Client: The target is a response regulator from Rhizobiaceae.

Target sequence: MKILIVEDRDDKFEDIALVARPSCPQGSSFHRSTTSVSAIDELGRCPWSLLLLDMSIDIRSGKVNVARGGHANLGGLDIIEYLYLFEVSLPTIIITGFDYFEAARSEERMTELVGLDKIAATAAAKIGKNFLGVVRYQDTGWRDDLQSLIMNWRA

Starting minibinder: MTDEEYDRAVRALARRVVARMQRDGLAHVMPMVERTFRRRYGYRLTVYERRGRVTAYELRRLPR

Predicted starting complex, target first:
């Protein structure tokens, strides 16, 4: 099985990998992308079995959405929209440490803080049964939560 | 697959993708969609929008 981890923080990536490697089937291969653009490229290169997605990629780099006003987008939302638009069936677990996110508006340069529940609802609406759940990184028990979601996927 | 069959398949995909973008108000992901058509399928898709609404598109096969 091929597992894609989309995470731009090295320390967070290592923490995630330490949980994912023993939780996934034996012989699984693990790959990393650090931006939405590179992740979408990798998703098109071969079939994938599982996506572990940090929604906050691209925020730290200051990447700019060009729709209007130069607002940064959550790079993870671009990946979810890619899966939806291109009809890619890929089980996805969201892993993030943020409780609120800045979201860009296209016409008025409005900044809106978006709660994690709204992001989870958006992911569920776009990718349906492929949305496996959300793990709040650094919450007590986050490692067990991630392991449980992976074990449920492989069952 | 023939060149004609492939061209027909990619054009059908573009119609579905752009229709979903229009229906769901996803004009803001135009750069991602255009890049995907160029890099994965070898087509230049140009999506036109006005006030955040997708209004038209063009599709041209790129030389290999």

Consultant: All structures and outcomes are computed rather than measured, with each effect coming from a comparison of predicted interfaces.

Client: What does p.Arg40Trp do in the binder's second helix?

Consultant: Predicted binding is essentially unchanged, so arginine stays. It hydrogen-bonds to the target's Tyr82 and Ile40 backbone. Tryptophan gives up those bonds and lies against target Asp41, Gly44 and Arg45, apparently an even trade.

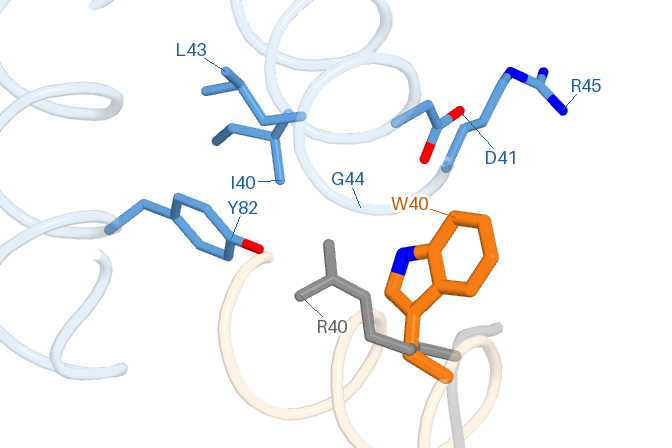
The p.Arg40Trp change near target Ile40, Asp41 and Tyr82, with the old side chain gray, the new one orange and target residues blue. Dashes in these pictures mark polar contacts in a single prediction; the discussion ignores those that don't recur across predictions.

Client: And p.Asp24Leu, in the first helix?

Consultant: It scores below the starting design. Aspartate touches and hydrogen-bonds to target Tyr84, a bond leucine's side chain cannot make. That explanation is tentative, because the variant cannot be placed reliably on the target.

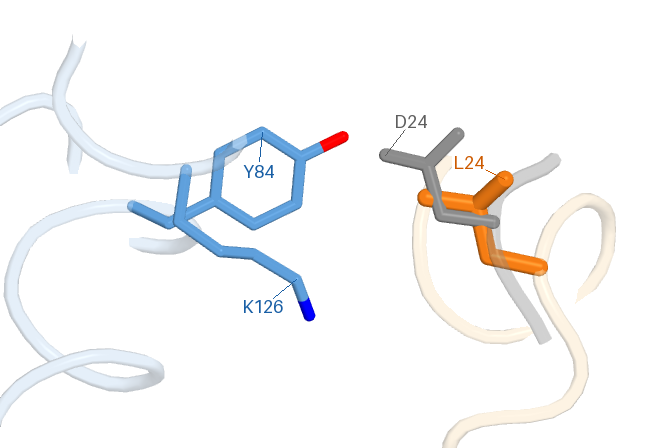
The p.Asp24Leu change beside target Tyr84 and Lys126.

Client: How about p.Arg40Met?

Consultant: The predicted effect is neutral. Methionine loses arginine's hydrogen bonds but rests against target Asp41 and Gly44, while binder Thr36 gains contact with target Tyr82. The start remains the best design so far.

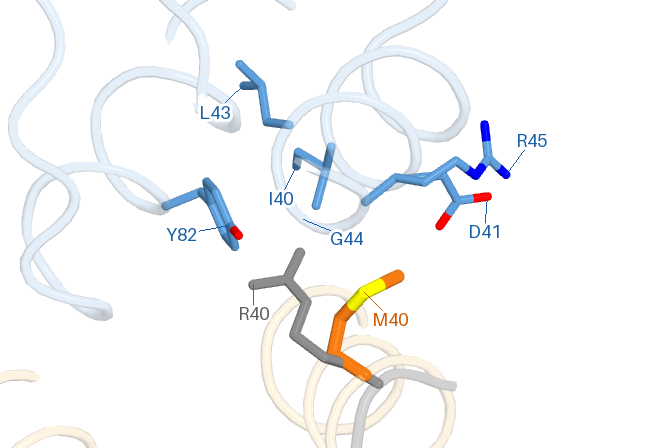
The p.Arg40Met change near target Asp41, Gly44 and Tyr82.

Client: What comes of p.Arg20Glu in the first helix?

Consultant: Predicted binding is weaker. Arginine forms a salt bridge with target Glu87 and hydrogen-bonds to the target's Tyr84 backbone. Glutamate would probably repel Glu87, though the new binding arrangement is uncertain.

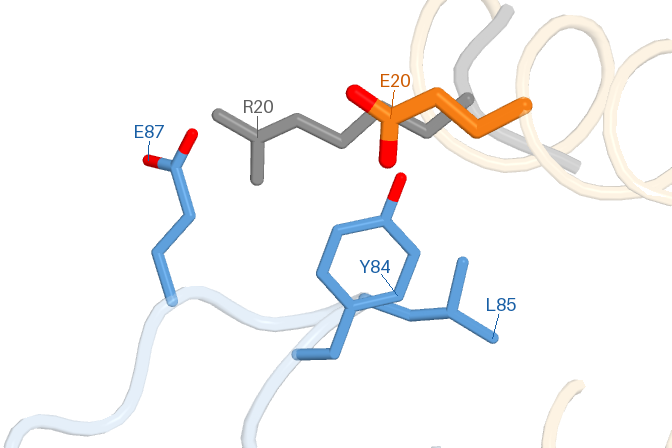
The p.Arg20Glu change with target Tyr84, Leu85 and Glu87.

Client: And the round with p.Arg40Gln?

Consultant: Predicted binding is much stronger, making this the best design so far. Glutamine keeps the hydrogen bonds to the target's Ile40 backbone and Tyr82. Binder Thr36 and Tyr41 gain contacts with target Tyr82 and Phe86 respectively, although binder Arg35 loses its salt bridge to target Asp41. Plausibly, it helps to shed a positive charge near target Arg45 while preserving the bonds that tryptophan and methionine lose.

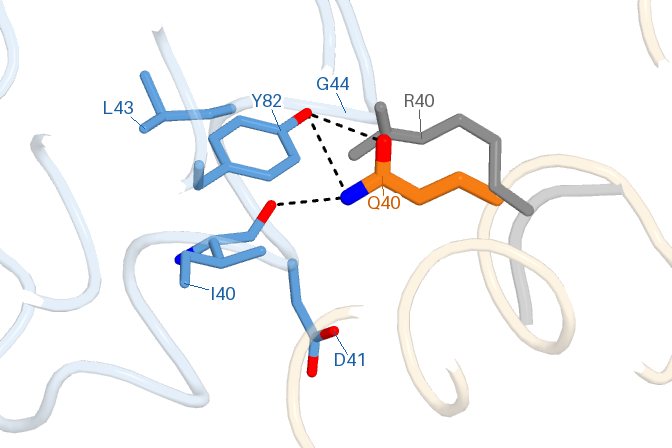
The p.Arg40Gln change beside target Ile40, Gly44 and Tyr82.

Client: What does p.Ala12Gly do on that background?

Consultant: The predicted effect is positive, and it is kept. Neither residue has a steady target contact at this first-helix position. Elsewhere, binder Arg35 regains its salt bridge, but binder Arg39 approaches the like-charged target Arg45 and binder Arg20 loses its bond to target Tyr84. These mixed shifts offer no clear explanation.

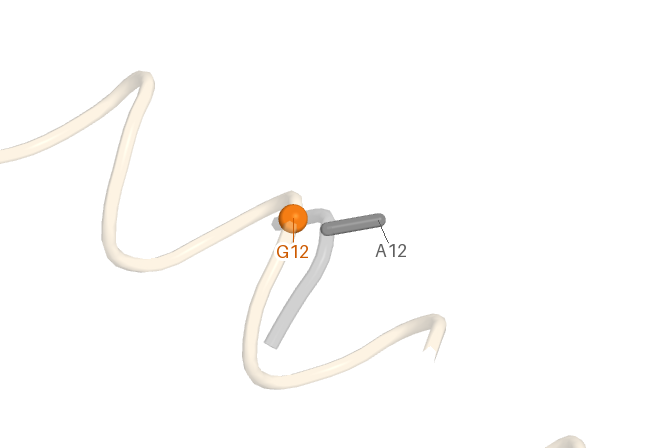
The p.Ala12Gly change, with no target residue near enough to draw.

Client: How does p.Arg35Ala fare in the second helix?

Consultant: It scores below the best design so far. Arginine leans on target Val37 and pairs with target Asp41. Alanine, short and uncharged, does neither, which likely accounts for the drop.

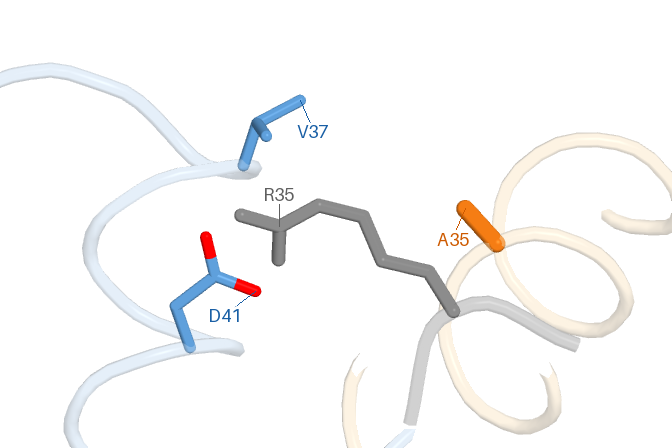
The p.Arg35Ala change near target Val37 and Asp41.

Client: What about the reversal p.Gln40Arg?

Consultant: Predicted binding is greatly reduced, so glutamine stays. Arginine still hydrogen-bonds to target Tyr82, but no longer nestles against it or bonds to the target's Ile40 backbone. The smaller, neutral amide seems a closer fit.

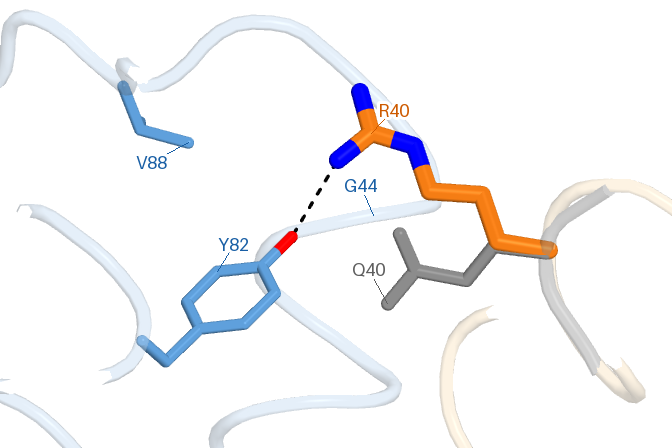
The p.Gln40Arg change near target Gly44 and Tyr82, with the old binder overlaid on the new pose.

Client: And p.Phe37Asn, in the same helix?

Consultant: The predicted effect is strongly negative. Phenylalanine sits against target Phe86, which asparagine only grazes. A small polar group is probably a poor partner for that ring, and a new contact between binder Arg39 and target Asp41 does not compensate.

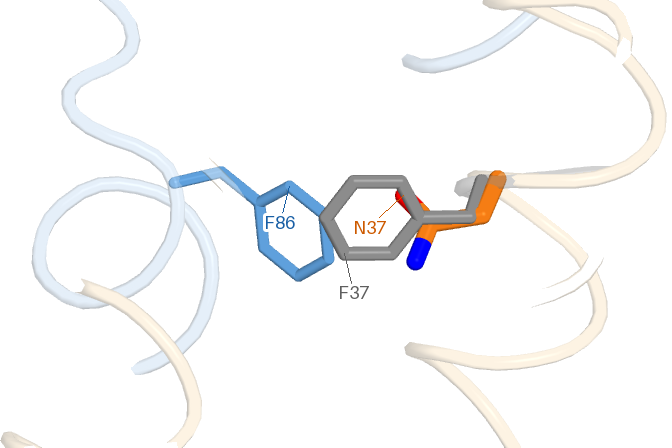
The p.Phe37Asn change beside target Phe86, with the old binder overlaid on the new pose.

Client: What happens with p.Val29Leu/p.Val47Leu?

Consultant: Predicted binding is improved, and both changes carry forward. In the binder's second helix, Val29 only brushes target Asp78 and Leu85, whereas the longer leucine settles against target Glu81, which binder Met32 stops touching. Binder Arg39 also gains contact with target Asp41. Position 47, in the binder's first strand, has no steady target contact either way, but neither change can be credited alone.

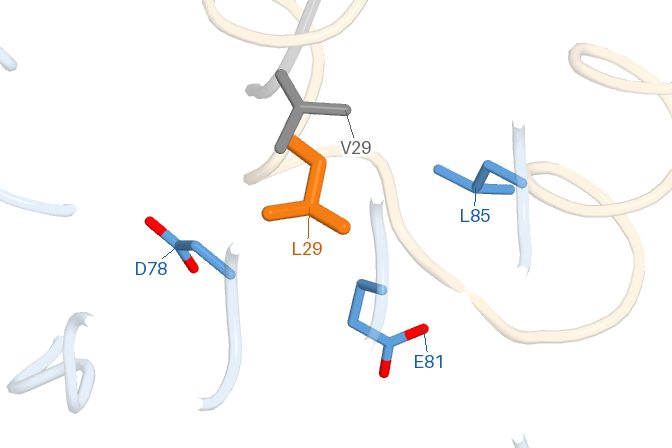
The p.Val29Leu change with target Asp78, Glu81 and Leu85.

Client: How does p.Arg35Lys compare?

Consultant: Predicted binding is weaker, so arginine remains. Lysine keeps the charge, yet loses the salt bridge to target Asp41 and hardly reaches target Val37. Together with the alanine round, this suggests that arginine's length and broad, charged tip matter here.

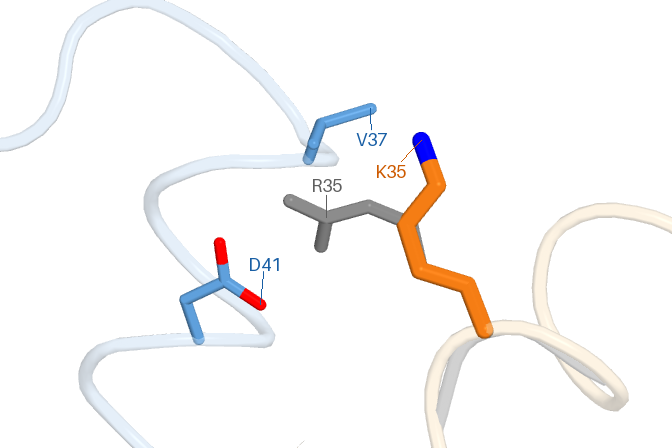
The p.Arg35Lys change near target Val37 and Asp41.

Client: What about p.Arg16His/p.Val17Lys in the first helix?

Consultant: The pair scores far below the best design so far. Histidine loses arginine's salt bridge to target Glu87. Lysine makes its own, keeps valine's contacts with target Leu85 and Phe86, and bonds to the Leu85 backbone. Other contacts appear, but binder Arg23 loses its hydrogen bond to target Tyr84, and binder Asp24 its salt bridge to target Lys126. Placing a charge against hydrophobic residues may be costly, though the two effects cannot be separated.

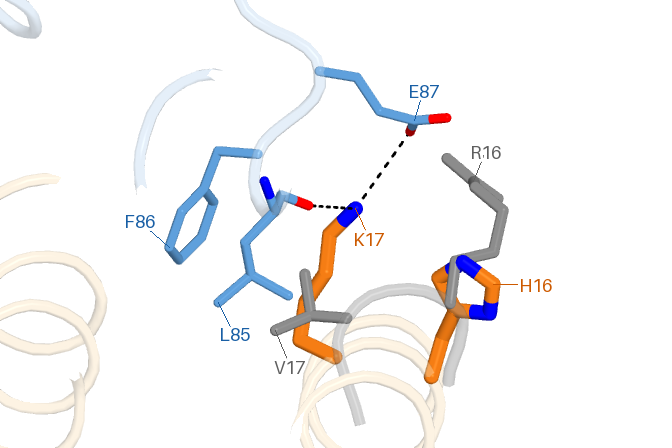
The p.Arg16His/p.Val17Lys changes beside target Leu85, Phe86 and Glu87.

Client: And p.Pro31Glu in the second helix?

Consultant: Predicted binding is about the same, and proline stays. Neither residue engages the target consistently, which may explain the tolerance.

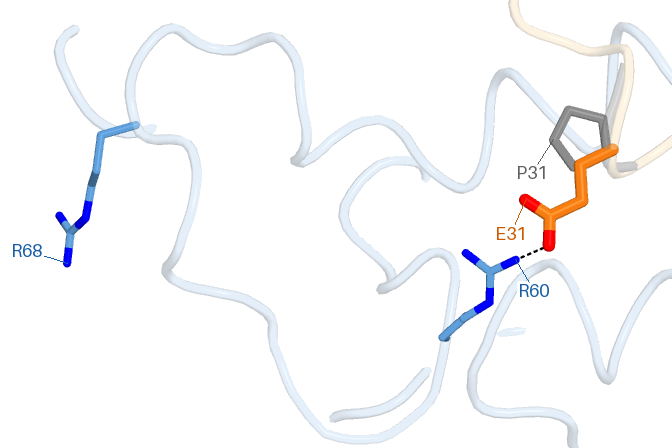
The p.Pro31Glu change with target Arg60 and Arg68.

Client: What does p.Ala56Ser do in the second strand?

Consultant: It scores above the best design so far and is adopted. Serine adds a hydroxyl, but like alanine it holds no steady contact with the target, so the contacts leave this gain unexplained.

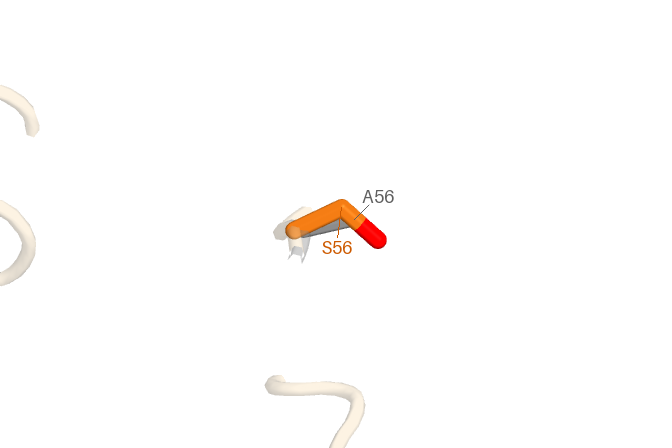
The p.Ala56Ser change, with no target residue close enough to show.

Client: How about p.Val33Met in the second helix?

Consultant: Predicted binding is much weaker. Valine touches target Phe86, and methionine reaches target Leu85 as well. The added contact does not explain the loss; perhaps the longer chain crowds a spot that suits compact valine.

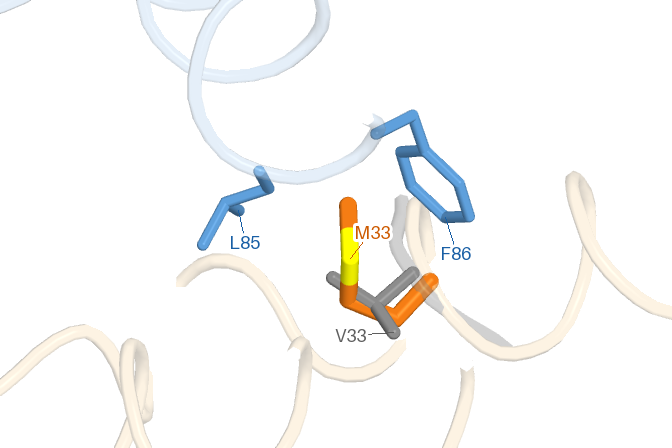
The p.Val33Met change beside target Leu85 and Phe86.

Client: And p.Val17Leu/p.Leu26Thr?

Consultant: The predicted effect is roughly neutral, so neither is kept. In the binder's first helix, Leu17 preserves valine's contacts with target Leu85 and Phe86. In the second, Thr26 merely skims target Glu81, where leucine meets both Glu81 and Leu85. Binder Leu13 gains contact with target Glu87, while binder Asp24 loses its bond to target Tyr84. Gains and losses may cancel.

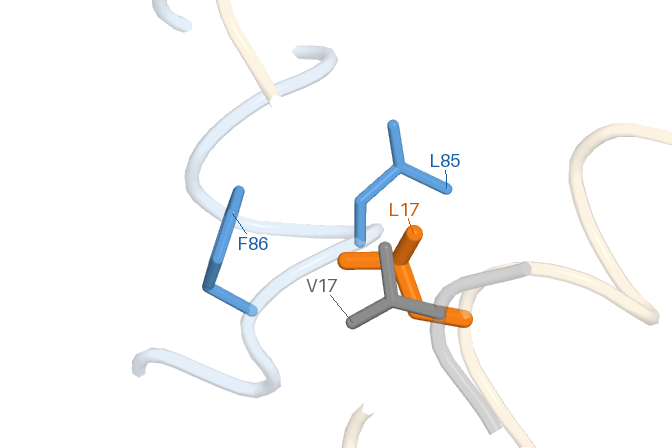
The p.Val17Leu change beside target Leu85 and Phe86.

Client: Which design is best overall?

Consultant: The one carrying p.Ala12Gly/p.Val29Leu/p.Arg40Gln/p.Val47Leu/p.Ala56Ser. Its interface is confidently modelled, and its predicted binding is far stronger than the starting design's.

Final sequence: MTDEEYDRAVRGLARRVVARMQRDGLAHLMPMVERTFRRQYGYRLTLYERRGRVTSYELRRLPR

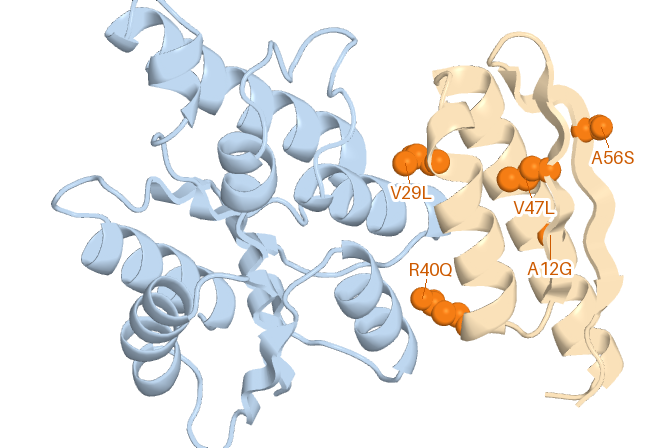
The final complex, with the target pale blue, the binder pale orange and side chains that differ from the start as orange spheres.

Client: What does this target want from a binder?

Consultant: The predictions favor hydrophobic cover for target Leu85 and Phe86, supplied by binder Val17, Met21, Leu26, Val33 and Phe37, with a compact side chain at 33 and a large nonpolar one at 37. Binder Leu29 extends that surface to target Glu81.

Around this patch they favor specific polar partners: binder Gln40 for the target's Ile40 backbone and Tyr82, binder Arg35 for target Asp41, binder Arg16 and Arg20 for target Glu87, and binder Asp24 for target Tyr84 and Lys126.

In the binder, they argue against reversing the charge at 20, leucine at 24, methionine at 33, alanine or lysine at 35, asparagine at 37, arginine in place of Gln40, and His16 combined with Lys17. Keeping a charge or adding a contact is not enough to preserve predicted binding; the side chain's shape seems to matter too.